Q: The target is a protein-tyrosine-phosphatase from Enterobacteriaceae: MGGITLRHILVVCTGNICRSPAAAGLLAAQLEGNVASAGIHALSGHRADARAMRLAERRGVSLYGHQARQLTRQMCRHSDLILAMERGHIGYIANMAPEALGKTLLLGHWLDSPEIADPWQESDARFEQIFSHIERAVGRWVSVLNASYQHQGQR

The starting antibody Fv, numbered sequentially along each chain, is: VH: QVQLVQSGAEVKKPGASVKVSCKASGYTLDGSQISWVRQAPGQGIEWMGWIFFYSGTTNYAQKVQGRVTMTTDRSTSTAYMDLRSLRSDDTAVYYCARWQNNYNSSGGFRGTTVVWGQGTTVTVSS VL: DVVMTQSPLSLPVTLGQPASISCRSSQSFLSSNVVTIFNWFQQRPGQSPRRLIYKISNRDSGVPDRFSGSGSGTDFTLKISRVEAEDVGFYYCMQQIYGPYTFGGGTKVEIK

A: All structures and binding outcomes here are computer predictions, not measurements.

Q: The first round makes heavy-chain N102→P / light-chain Y98→G, in CDR-H3 and CDR-L3. Neither old residue steadily touches the target. Is this binder improved?

A: It appears so in the prediction, and this becomes the working design. Light-chain G98 only grazes target R58, but the pose shifts. Heavy-chain Y103 trades contacts with target S62 and G65 for packing against A24, G25 and A28. Proline may stiffen its loop and glycine may make room, though their effects cannot be separated.

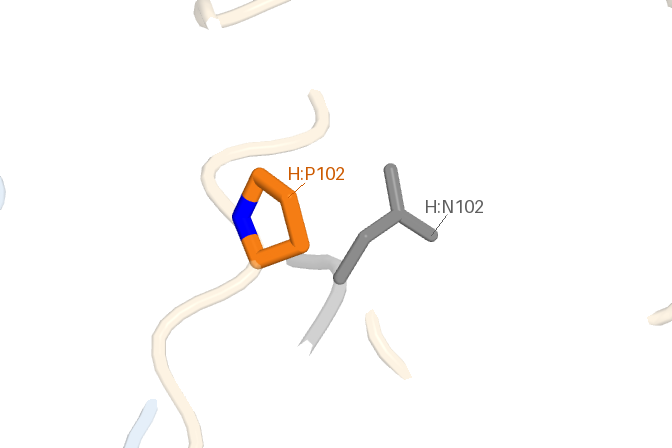
Heavy-chain N102→P, with old side chains gray, new ones orange and target residues blue in the close-ups, though none is near enough to draw here. The close-ups each come from a single predicted structure, whose polar contacts are dashed; the text follows the consensus of the predictions, so the two can differ.

Q: Next is heavy-chain G31→D / light-chain I37→V, both in CDR1 loops. The glycine brushes target S62 and Y64; the isoleucine has no lasting contact. Predict the consequence for target engagement.

A: Probably stronger engagement, so both changes are kept. Heavy-chain D31 rests against target Y64, and light-chain V37 just reaches target A29. Giving the tyrosine a side chain to lean on may help, but either change could be responsible.

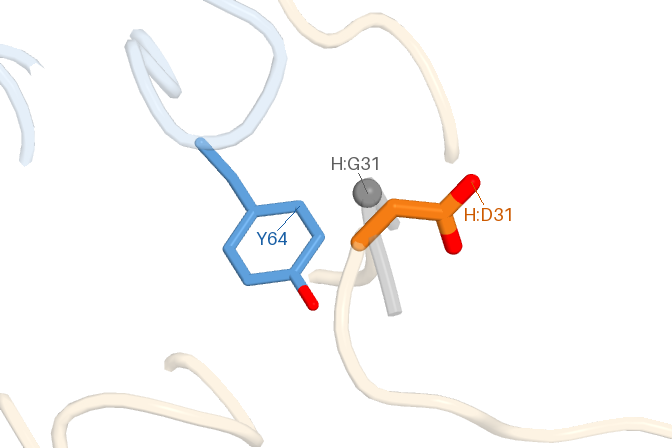
Heavy-chain G31→D with target Y64.

Q: How does binding shift, if at all, with heavy-chain T57→S / light-chain F38→L? The CDR-H2 threonine hydrogen-bonds and packs with target E57; the CDR-L1 phenylalanine has no steady contact.

A: Predicted binding doesn't shift appreciably, and the working design stands. Serine retains the hydroxyl and both interactions with target E57, so threonine's methyl seems dispensable. The leucine stays off the target.

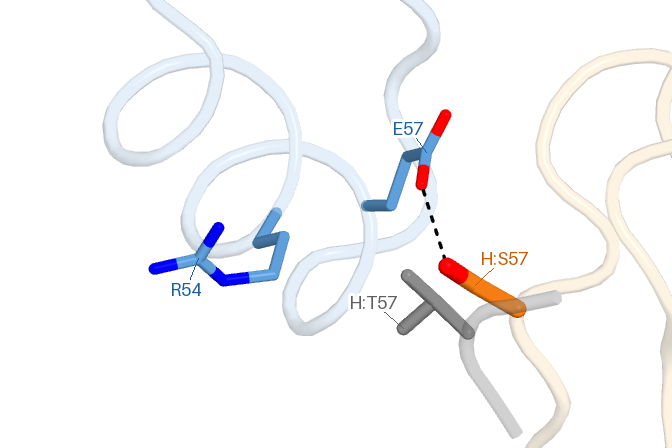
Heavy-chain T57→S with target R54 and E57.

Q: Is binding enhanced by light-chain F38→L / P100→T? Neither the phenylalanine nor the CDR-L3 proline holds a target contact.

A: No, predicted binding is essentially unaltered, and neither change is kept. The replacements make no steady contact either, which probably explains it.

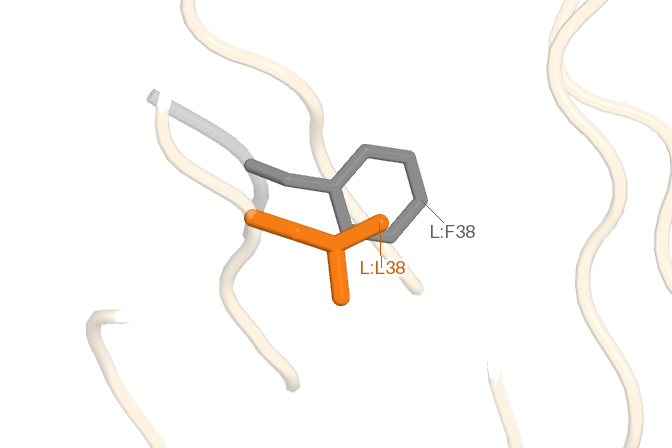
Light-chain F38→L, with no target residue close enough to show.

Q: How would binding shift with light-chain S31→D / I56→V, in CDR-L1 and CDR-L2? Both old residues lack stable contacts.

A: It would probably not shift, so the working design is unchanged. Neither the added charge nor the shorter side chain engages the target. Light-chain K55 gains packing with target L31, to no evident benefit.

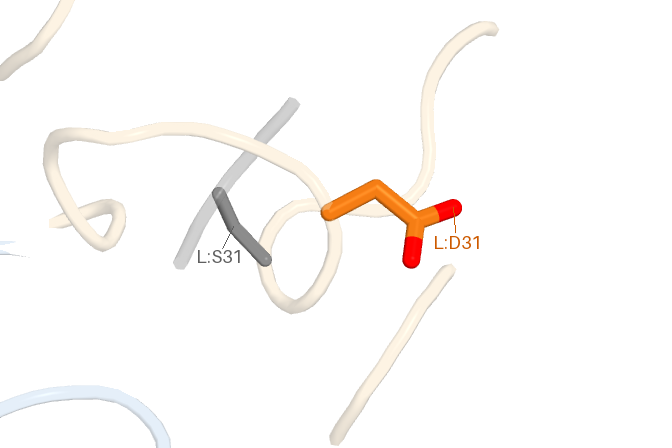
Light-chain S31→D, with the old binder overlaid on the new pose and no target residue in range.

Q: Now take heavy-chain P102→Q / Y103→H. The proline skims target S62, Y64 and G65. The tyrosine packs against target A24, G25, L63 and H66, hydrogen-bonds to S37, and pairs backbones with S62, G65 and H66. Is this an improvement?

A: It appears not; predicted binding worsens and the pair is dropped. The pose moves, neither new residue keeps a steady contact, and heavy-chain S105 loses its bonds to target S37, Q67 and R69. Histidine may be too small and polar to replace tyrosine, and losing proline may loosen the loop.

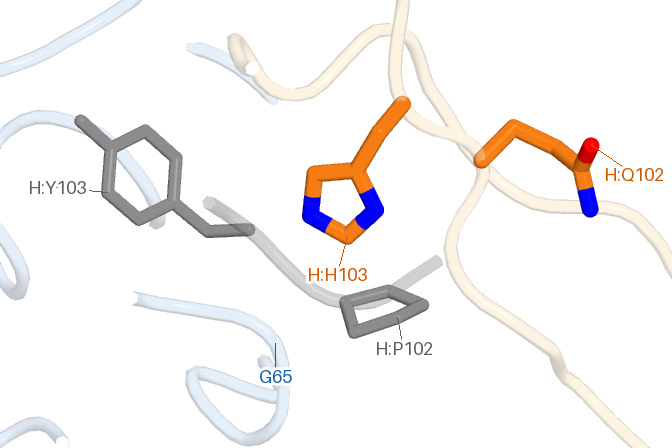
Heavy-chain P102→Q / Y103→H with target G65, the old binder overlaid on the new pose.

Q: Predict the consequence of heavy-chain S105→D / light-chain G98→S. The CDR-H3 serine forms backbone-mediated hydrogen bonds with target S37, Q67 and R69 and packs against R69. The glycine now grazes target R59.

A: Probably weaker engagement, so we discard both. Light-chain S98 packs against target R59, but the pose shifts and heavy-chain D105 holds no contact. Although aspartate might seem suited to target R69, a close approach to the backbone may matter more than charge.

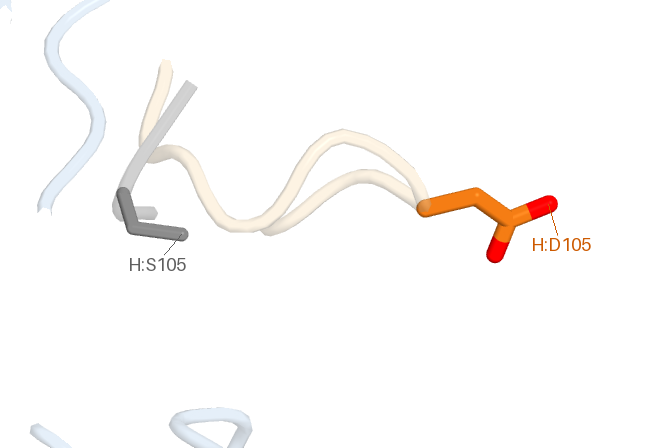
Heavy-chain S105→D, with the old binder superimposed on the new pose and no target residue near enough to draw.

Q: What about heavy-chain Y54→R / S105→R? The CDR-H2 tyrosine lies against target Y64, and the serine has those same bonds. Does binding shift?

A: It shifts downward in the prediction, and the working design stays. Heavy-chain R54 keeps the packing and adds a hydrogen bond to target Y64. However, heavy-chain R105 makes no lasting contact, and in the altered pose heavy-chain Y103 loses target A24, G25 and its bond to S37. Bulk at 105 is the likelier culprit.

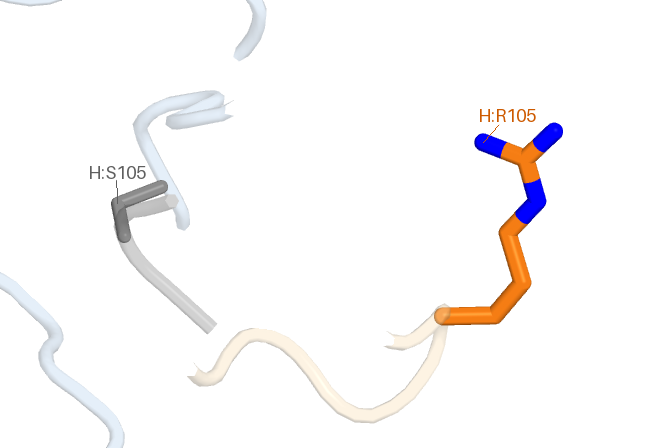
Heavy-chain S105→R, with the old binder overlaid on the new pose and no target residue within reach.

Q: Is binding enhanced by heavy-chain S105→L / light-chain V35→A? The serine bonds to target S37, Q67 and R69, while the CDR-L1 valine packs against target Q30.

A: No, predicted binding is diminished, and neither is retained. Leucine touches target H66 but lacks serine's hydrogen bonds, and alanine hardly reaches target Q30. Acidic, basic and hydrophobic replacements at heavy-chain 105 all lose those bonds, suggesting that small serine fits best, though each comes with a second change.

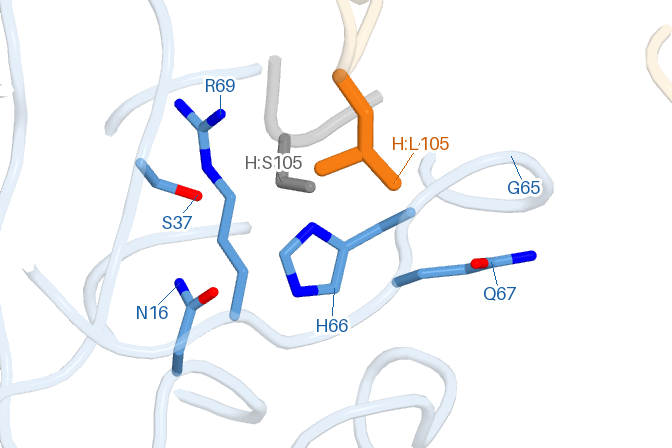
Heavy-chain S105→L with target N16, S37, G65, H66, Q67 and R69.

Q: How would binding shift with heavy-chain F52→V / light-chain Q96→S? The CDR-H2 phenylalanine covers target E57, G60, V61 and S62; the CDR-L3 glutamine hydrogen-bonds to the backbone of target R59.

A: It would likely weaken greatly, so the pair is set aside. Valine reaches only target E57, and serine has no steady contact. Heavy-chain W50 also loses target G60, and heavy-chain T57 loses target E57. Both replacements seem too short, and the loss cannot be assigned to just one.

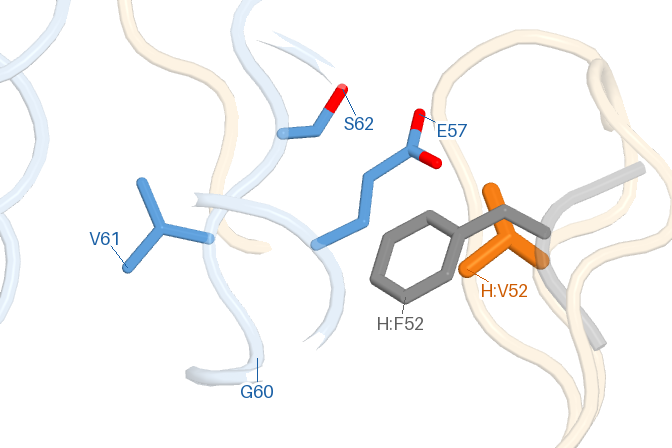
Heavy-chain F52→V with target E57, G60, V61 and S62.

Q: Is the binder improved by heavy-chain Y103→H / light-chain G98→Y? The tyrosine has its broad packing and hydrogen bonds, and the glycine brushes target R59.

A: It appears not; predicted binding worsens sharply, and both are rejected. Histidine keeps only the packing with target A24 and G25, and the restored light-chain tyrosine has no steady contact. With heavy-chain P102 intact this time, histidine again looks a poor substitute, although bulk at light-chain 98 may contribute.

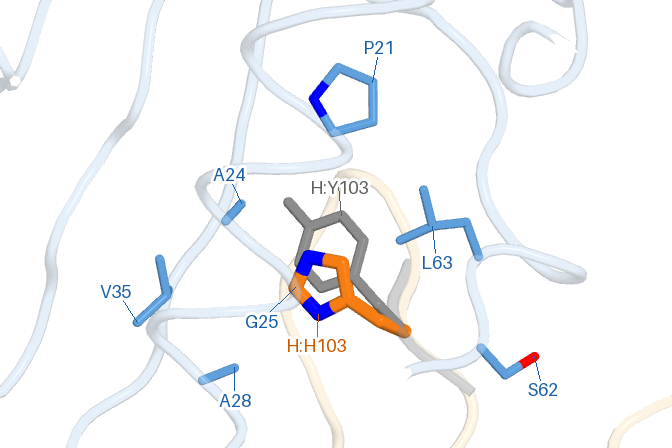
Heavy-chain Y103→H with target P21, A24, G25, A28, V35, S62 and L63.

Q: Predict the consequence of heavy-chain S106→V / light-chain G98→H. This CDR-H3 serine lightly touches target N34, A36 and R69, and the glycine grazes target R59.

A: Probably weaker engagement, leaving the working design as it is. The pose shifts, valine packs against target R69, and histidine finds no stable partner. Heavy-chain P102 even gains packing with target A28 and A29, so the contacts don't readily explain the decline.

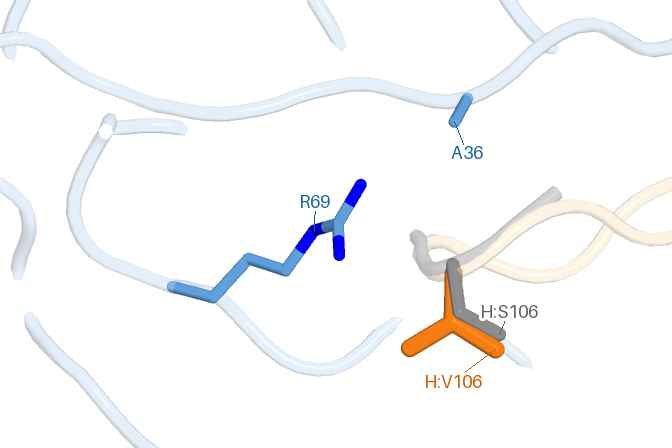
Heavy-chain S106→V with target A36 and R69.

Q: How does binding shift, if at all, with light-chain N33→D / G98→Y? The CDR-L1 asparagine skims target E135, R136 and G139, and the glycine skims target R59.

A: It is predicted to shift downward, so neither is adopted. In the changed pose, aspartate has no steady contact, tyrosine only brushes target R59, and heavy-chain W50 leaves target G60. Target E135 may repel the aspartate. Every replacement of light-chain G98 accompanies a decline, hinting that space or flexibility matters there, but none is tested alone.

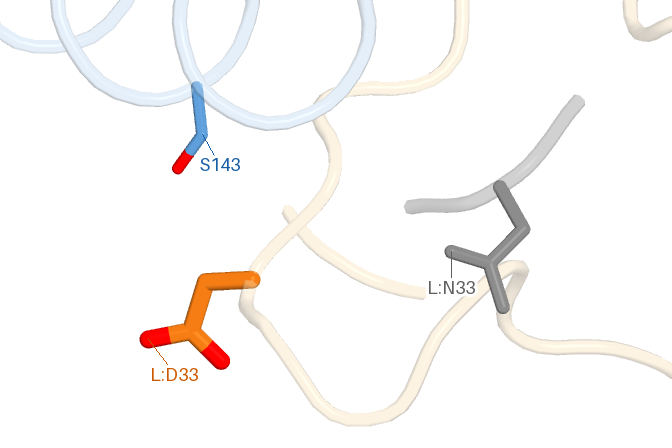
Light-chain N33→D with target S143, the old binder overlaid on the new pose.

Q: Is binding enhanced by heavy-chain T57→S / light-chain P100→T? The threonine bonds and packs with target E57, and the proline has no steady contact.

A: Yes, predicted binding is enhanced, and both changes join the working design. Serine preserves the target E57 contacts, while the new threonine stays off the target. Elsewhere, heavy-chain N101 packs against target S62, heavy-chain S105 pairs backbones with target G65, and light-chain N33 packs against target R136. Each change is neutral alongside light-chain F38→L, so the gain may reflect subtle loop adjustments.

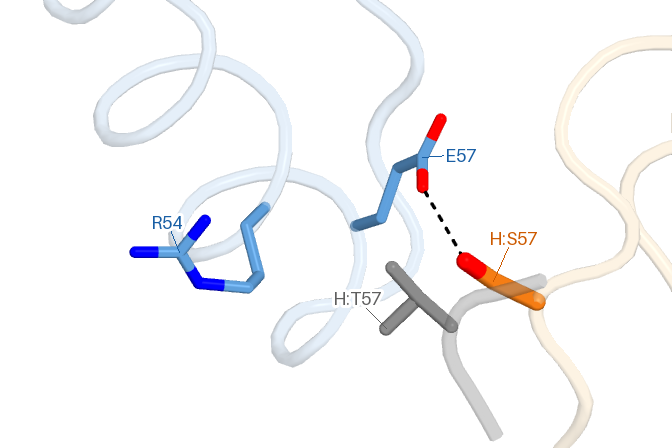
Heavy-chain T57→S beside target R54 and E57.

Q: Which design comes out best overall?

A: That last one, predicted to bind far better than the start. It carries heavy-chain G31→D / T57→S / N102→P and light-chain I37→V / Y98→G / P100→T.

Its sequence is: VH: QVQLVQSGAEVKKPGASVKVSCKASGYTLDDSQISWVRQAPGQGIEWMGWIFFYSGSTNYAQKVQGRVTMTTDRSTSTAYMDLRSLRSDDTAVYYCARWQNPYNSSGGFRGTTVVWGQGTTVTVSS VL: DVVMTQSPLSLPVTLGQPASISCRSSQSFLSSNVVTVFNWFQQRPGQSPRRLIYKISNRDSGVPDRFSGSGSGTDFTLKISRVEAEDVGFYYCMQQIGGTYTFGGGTKVEIK

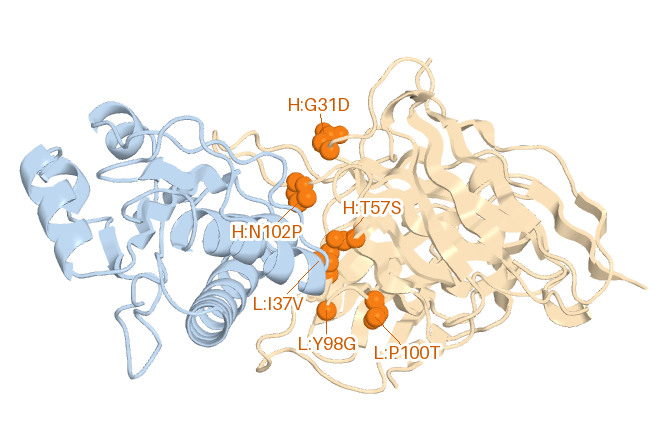
The whole final complex, with the target pale blue, the binder pale orange and side chains that differ from the start as orange spheres.

Q: What does this target want from a binder?

A: The predictions favor tyrosine at heavy-chain 103, packed against target A24, G25, A28, L63 and H66 and bonded to S37. They favor a small serine at heavy-chain 105, close to target S37, G65, Q67 and R69. Aromatic heavy-chain W50 and F52 cover the target's E57–S62 stretch, the hydroxyls of heavy-chain S55 and S57 bond to target E57, and heavy-chain D30, D31 and Y54 surround target Y64.

Light-chain V35 packs against target Q30, light-chain K55 bonds to the backbone of target A28 and L31, and neutral light-chain N33 meets target E135 and R136. Proline at heavy-chain 102 and glycine at light-chain 98 also seem favored, perhaps for loop shape.

Because all changes come in pairs, single-position lessons remain inferences. Still, the predictions argue against histidine at heavy-chain 103, larger residues at heavy-chain 105 or light-chain 98, and shortening heavy-chain F52 and light-chain Q96 together.